The starting design is a helical minibinder of 91 residues, modelled against primosomal replication protein N from Leeia.

Target: MQASNQVLLRGKVQERQALAYTPAGTPVSRFQIAHQSVQVEAGRQREVQCTIEAVALGPLATELDRLPGDVEHTFSGFLAAKSLRYPRPILHVTAVLNETSI

Starting design: GMSPEDRPIADEVRRALRAVATATREEISRFIDEAEALAKQLAREGQTESELYRFVINLIVMAEYHYDHPDDPEYVAIFRRGLERLLARFA

This is the structural model for those sequences.
Amino acid sequence: MQASNQVLLRGKVQERQALAYTPAGTPVSRFQIAHQSVQVEAGRQREVQCTIEAVALGPLATELDRLPGDVEHTFSGFLAAKSLRYPRPILHVTAVLNETSI
Amino acid sequence: GMSPEDRPIADEVRRALRAVATATREEISRFIDEAEALAKQLAREGQTESELYRFVINLIVMAEYHYDHPDDPEYVAIFRRGLERLLARFA
Repeated sequence: MQASNQVLLRGKVQERQALAYTPAGTPVSRFQIAHQSVQVEAGRQREVQCTIEAVALGPLATELDRLPGDVEHTFSGFLAAKSLRYPRPILHVTAVLNETSI
Repeated sequence: GMSPEDRPIADEVRRALRAVATATREEISRFIDEAEALAKQLAREGQTESELYRFVINLIVMAEYHYDHPDDPEYVAIFRRGLERLLARFA
């Protein structure tokens, strides 16, 4: 069994970069996910806002390049360092989930 | 095609890219920093739909990939083929 590394995050696509390609020709879509919600932490409700860098590879990248930016989507994926050069975590999106409202 | 005024910039970038294929991580990192600075300059000038801007963005993506695998001959070969495809597309 592999160690768990799963993120589910609802938000809007912001600051989308033009679709690009790796040296092997794999499509790459880079964007920001702007999230806002109310969460319970230590028994108290709090408002939460954050923006996280996200990346998608392959056919999903092409699909995400077309997502409307004015609508919230639920992104599923994992966290990893952006690169060895810049090791801050980003969200690697592996799916966009349907929640009856896209 | 690329405009005549952008061609000298693209030619210099092409030359630098081929040097990157044999570069150390430190050299690749400096190249990425320079490419990112150029992308920001082009964006400030309103050039985000230009062929040069799109070329530079894709270049950054490819260089970051190479940064992660600079000494692996298989990945270097993939990088060189991808670079030639990119350069042909924006020639």

Helix 2 of the binder meets target R85, with D33 and E36 forming salt bridges. Helix 3 runs past target A20 to P23 and reaches target R30 and L84, while helix 4 rests on target P23 and A24. Residues not marked as the target's belong to the binder. Every structure and outcome here is a computer prediction, untested by experiment.

## Positions 8, 57 and 58

P8 has no steady target contact, I57 grazes target Q17 and A18, and N58 touches target A20 and hydrogen-bonds to the target Y21 backbone. Is the P8A, I57V, N58D variant predicted to bind better, worse or the same?

Worse, and the model cannot place it reliably. Aspartate lacks asparagine's hydrogen-bond donor, a possible cause, though N58D is not tested alone.

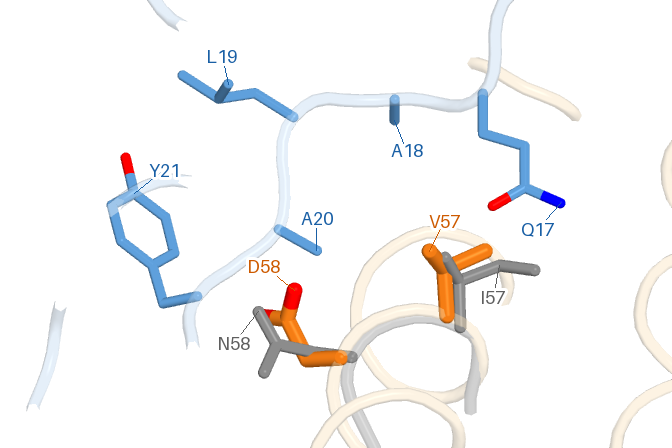
N58D and I57V beside target Q17 to Y21, with old side chains gray, new ones orange and target residues blue. Throughout, dashed lines are the polar contacts of just the one model drawn; a bond that most other predictions lack is treated as absent in the text.

## Positions 41, 47 and 65

Q41 and Q47 sit clear of the target, while Y65 lies against target T22 and P23. For predicted binding, is Q41R, Q47R, Y65F an upgrade or a downgrade?

An upgrade, and it becomes the working design. F65 still covers target P23 and neither arginine makes steady contact, leaving the gain unexplained.

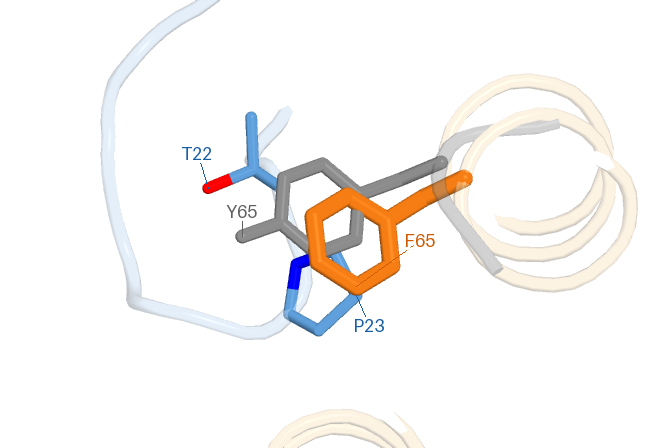
Y65F beside target T22 and P23.

## Position 67

Y67 rests against target L84 and R85. Would Y67H change predicted binding?

Yes, it is far weaker, with no dependable docking. The smaller, more polar ring probably covers these side chains less well.

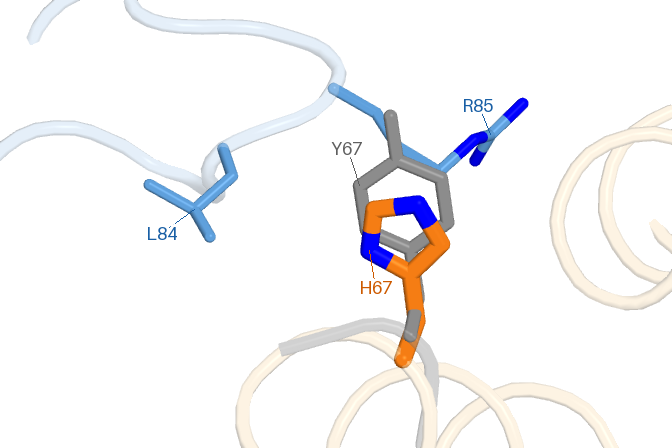
Y67H beside target L84 and R85.

## Positions 32, 57 and 68

I32 touches target R85, I57 touches target Q17, and D68 meets target L84, hydrogen-bonding to its backbone. In the model, does I32K, I57V, D68E tighten or loosen the complex?

It loosens it. V57 keeps its contact, but E68 only brushes target S83 and L84, and K32, E36 and Y67 all disengage from target R85. Lysine may repel that arginine, and glutamate may be too long for the backbone bond.

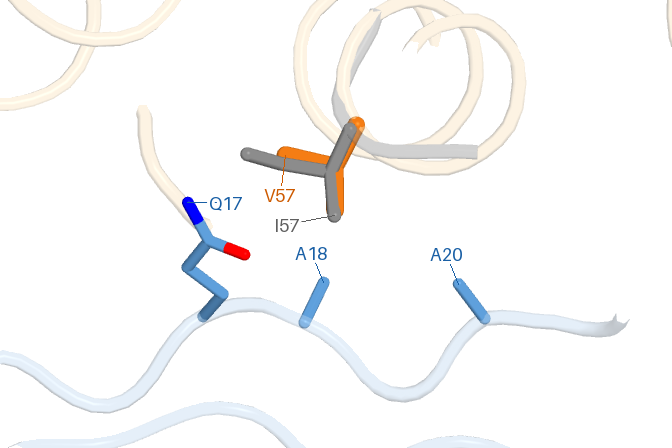
I57V beside target Q17, A18 and A20.

## Positions 36, 54 and 68

E36 pairs with target R85, R54 touches target A18, and D68 bonds to the target L84 backbone. Might E36Y, R54I, D68F be expected to bind more poorly?

Yes, much more poorly, and its placement is uncertain. Trading both acids for rings plausibly sacrifices their polar bonds.

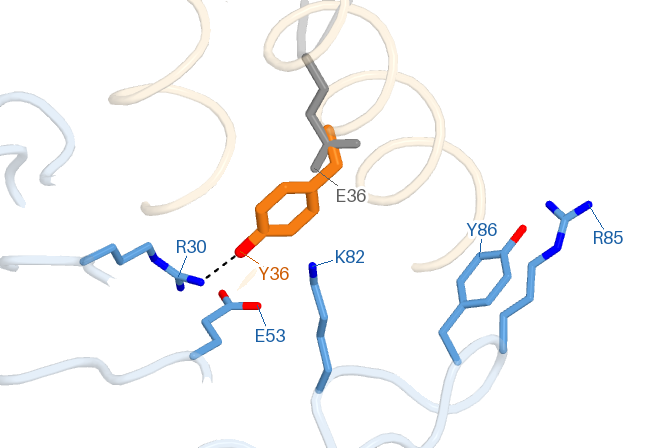
E36Y near target R30, E53, K82, R85 and Y86.

## Position 64

E64 forms a salt bridge with target R30. What consequence does E64W have for predicted binding?

Binding weakens. W64 reaches target I90, and E36 picks up target R30 and K82, but S29, I32 and D33 lose contacts at target R85 and Y86. The bulky ring seems to shift helix 2.

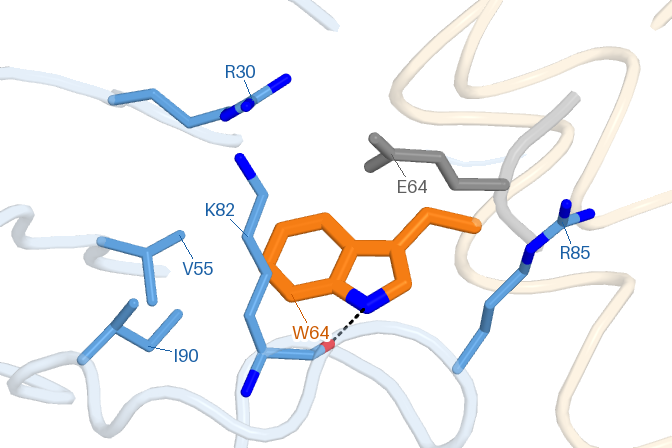
E64W near target R30, V55, K82, R85 and I90.

## Positions 33, 67 and 78

D33 bonds to target R85 and Y86, Y67 leans on target L84 and R85, and I78 on target P23 and A24. Does D33Y, Y67Q, I78M fare better, worse or the same in the model?

Far worse, with no trustworthy arrangement. Given Y67H, losing the tyrosine could be enough.

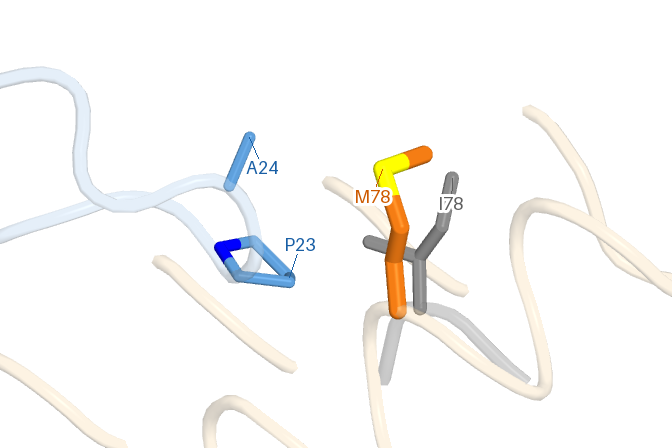
I78M beside target P23 and A24.

## Position 9

I9, in helix 1, stays off the target. Is I9E a predicted upgrade or downgrade?

Neither; it is a sideways move and is not kept. E9 also stays outside the interface.

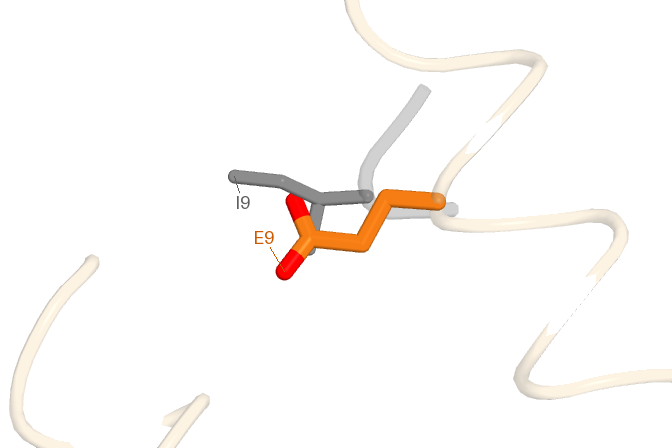
I9E, with no target residue close enough to draw.

## Positions 29, 60, 68 and 79

S29 hydrogen-bonds to target R85, and D68 to the target L84 backbone. I60 skims target R30, and F79 target P23. Would S29Q, I60Y, D68Y, F79I alter modelled binding?

Yes, it is much weaker, and the docking is unreliable. Three side chains grow, so crowding is a possibility.

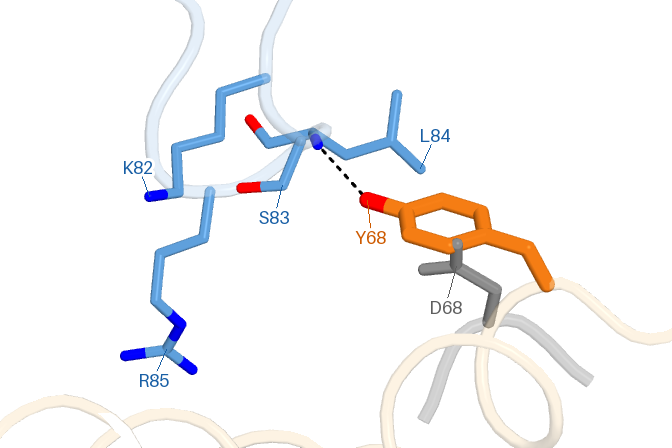
D68Y beside target K82 to R85.

## Positions 2, 62 and 75

M62 touches target P23, while M2 and Y75 have no lasting target partner. Does M2F, M62I, Y75Q tighten or loosen the modelled complex?

It tightens it, giving a new working design. Only I62 touches the target, still at P23. Its branched side chain may suit the proline ring, but the credit cannot be divided.

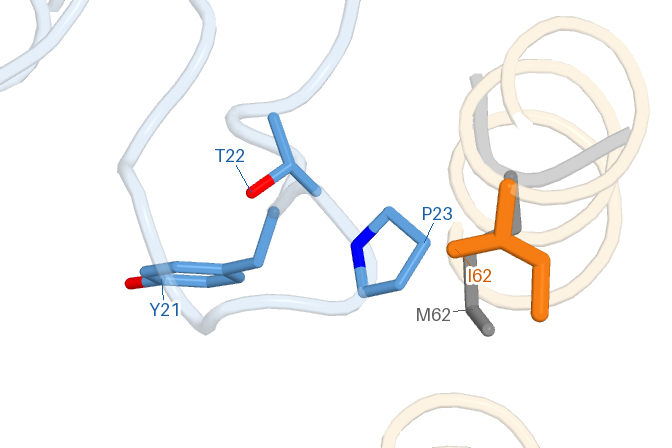
M62I beside target Y21, T22 and P23.

## Position 80

R80, in helix 4, has no steady target contact. Might R80E be expected to bind more poorly?

No; binding should be similar, and the working design stays. I57 gains a contact with target A18, but E80 finds no partner, which probably explains why reversing the charge matters little.

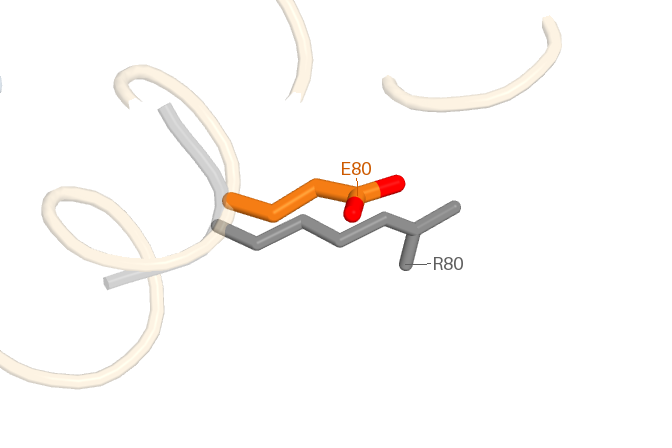
R80E, with no target residue within drawing range.

## Position 70

P70 sits in a loop, clear of the target. What does P70M do to predicted binding?

Binding strengthens, and the mutation is kept. M70 makes no steady contact, but D68 now touches target S83, and E36 loses its bridge to target R85. Removing proline may let the end of helix 3 settle differently.

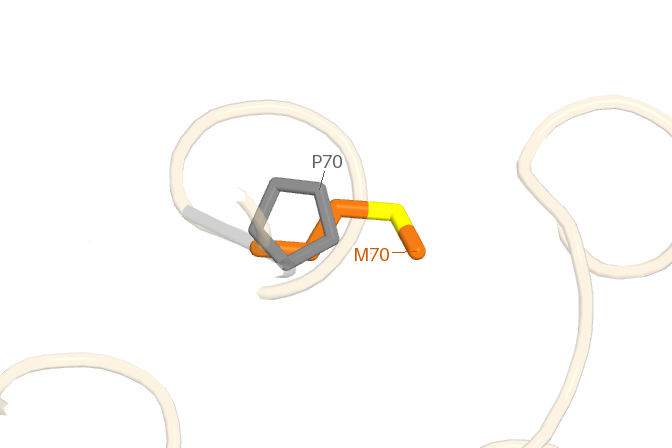
P70M, with no target residue near enough to show.

## Positions 33, 62, 64 and 65

D33 pairs with target R85, E64 with target R30 and R85, and both I62 and F65 touch target P23. Is D33N, I62E, E64I, F65Y predicted to be better, worse or the same?

Far worse. N33 keeps a hydrogen bond to target R85, I64 touches target Y86, and E62 and Y65 remain on target P23. Lost salt bridges and a charge against the nonpolar proline are likely costs.

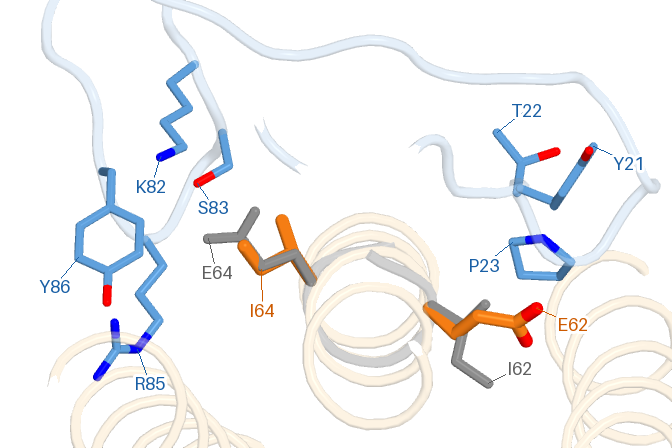
I62E and E64I near target Y21 to P23, K82, S83, R85 and Y86.

## Positions 12, 57, 59 and 91

I57 touches target Q17, while E12, L59 and A91 lie off the interface. In the model, is E12R, I57V, L59A, A91P an upgrade or a downgrade?

An upgrade, and all four carry forward. V57 still touches target Q17, the others stay clear, and E64 loses its bridge to target R85, so contacts do not explain the gain. Evidently I57V, present in two earlier losing variants, can be tolerated.

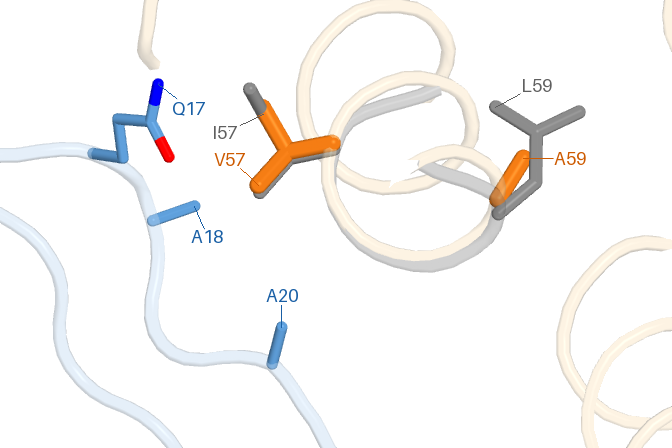
I57V and L59A near target Q17, A18 and A20.

## Positions 57, 67 and 78

V57 meets target Q17, Y67 target L84 and R85, and I78 target P23 and A24. Would V57Y, Y67D, I78T be expected to bind any differently?

Yes, far more weakly. Y57 extends to target A20 and R30, and T78 keeps its neighbours, but D67 loses touch and D68 releases target L84. Even beside an arginine, an acid appears a poor substitute for the ring.

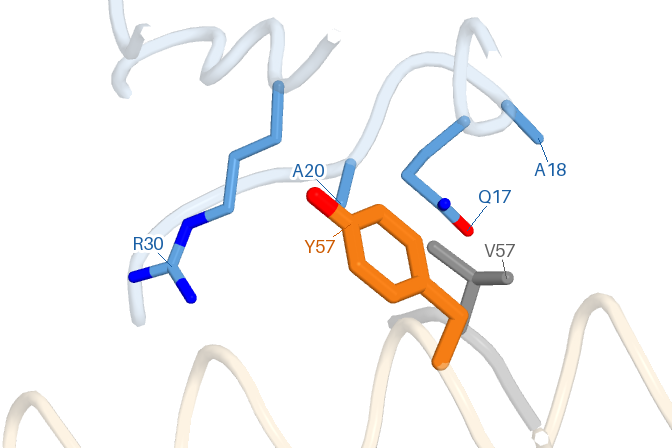
V57Y near target Q17, A18, A20 and R30.

## Positions 25, 53 and 79

R25 grazes target L84, Y53 rests on target A18, and F79 skims target P23. Does R25G, Y53R, F79L tighten or loosen the predicted complex?

It loosens it greatly. G25 loses touch, R53 instead bonds to the target R16 backbone, and L79 still skims the proline. Glycine may destabilize helix 2, or the tyrosine's packing may be missed.

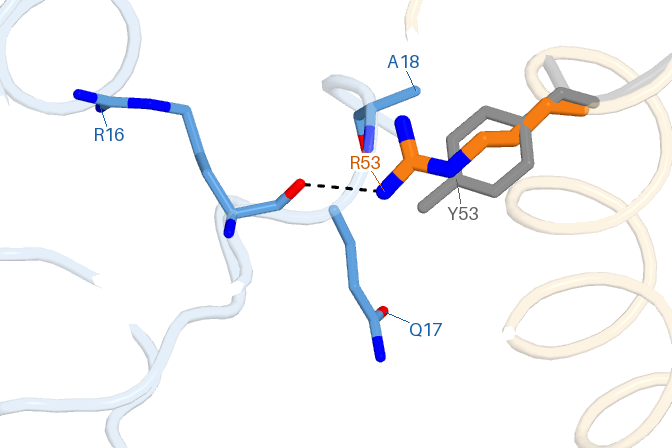
Y53R beside target R16, Q17 and A18.

## Position 65

F65 covers target P23. Might F65Y be expected to bind more poorly?

No; binding should be similar, and F65 stays. Y65 also covers the proline, and I62 gains target T22. The hydroxyl seems unimportant, hinting that the earlier gain with Y65F owed something to the accompanying arginines.

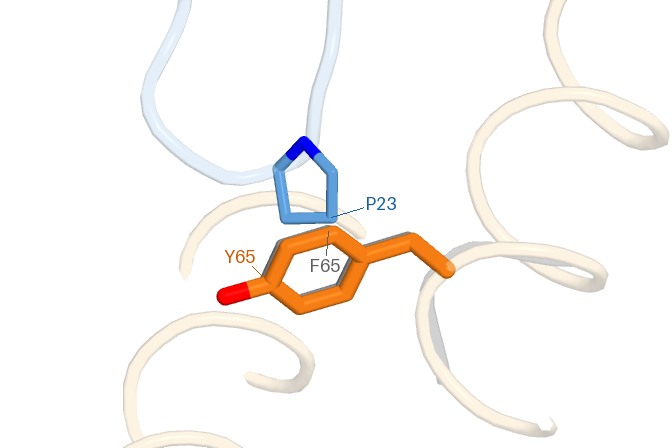
F65Y beside target P23.

## Position 67 again

Y67 lies along target L84 and R85. What is the consequence of Y67S for computed binding?

Binding weakens. S67 makes no steady contact, and D68 again releases target L84. The tyrosine probably helps hold its neighbour in place.

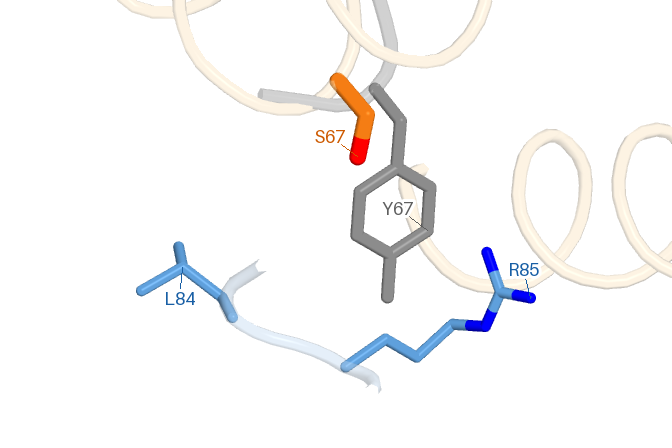
Y67S beside target L84 and R85.

## Positions 58, 67 and 68

N58 touches target A20, and Y67 target L84 and R85. N58 and D68 bond to the backbones of target Y21 and L84, respectively. Is N58W, Y67M, D68Y modelled as better, worse or the same?

Far worse. W58 retains a bond to target Y21, but Y68 switches to the target K82 backbone, M67 loses touch, and I32 leaves target R85. Disruption around target L84 and R85 is the likeliest cause.

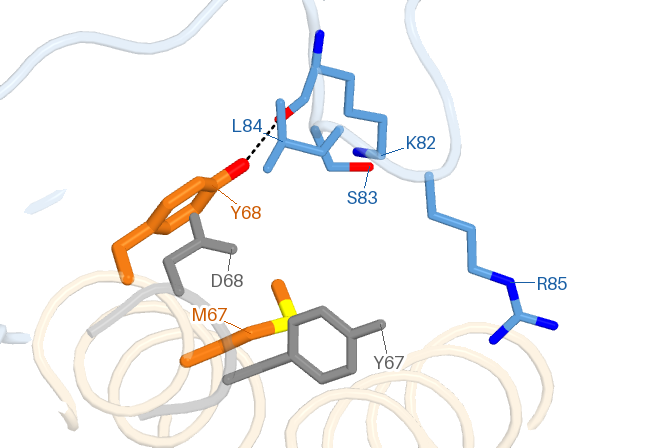
D68Y and Y67M beside target K82 to R85.

## What the predictions favor

The best design carries M2F, E12R, Q41R, Q47R, I57V, L59A, M62I, Y65F, P70M, Y75Q and A91P. It is predicted to bind far better than the start, with a confidently modelled interface.

Final design: GFSPEDRPIADRVRRALRAVATATREEISRFIDEAEALAKRLAREGRTESELYRFVVNAIVIAEFHYDHMDDPEQVAIFRRGLERLLARFP

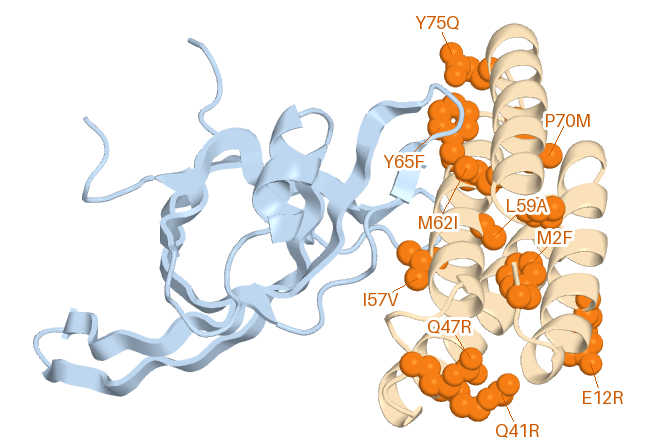
The final complex, with the target pale blue, the binder pale orange and changed side chains as orange spheres.

Around target L84 and R85, the predictions favor tyrosine at 67 and a short acid at 68 for the backbone bond, supported by S29, I32 and D33. They also favor an acid at 64 facing target R30. Single mutations support Y67 and E64; evidence for the others comes from combinations.

Target P23 suits nonpolar cover from I62, I78 and either phenylalanine or tyrosine at 65. Nearby, N58 bonds to the target Y21 backbone, while Y53, V57 and V61 cover target A18, Q17 and A20, respectively.

The predictions argue against replacing Y67, putting bulk at 64 or 68, or removing the acids facing target R30 and R85. They favor preserving these contacts while exploring positions outside the interface, where P70M improves modelled binding on its own.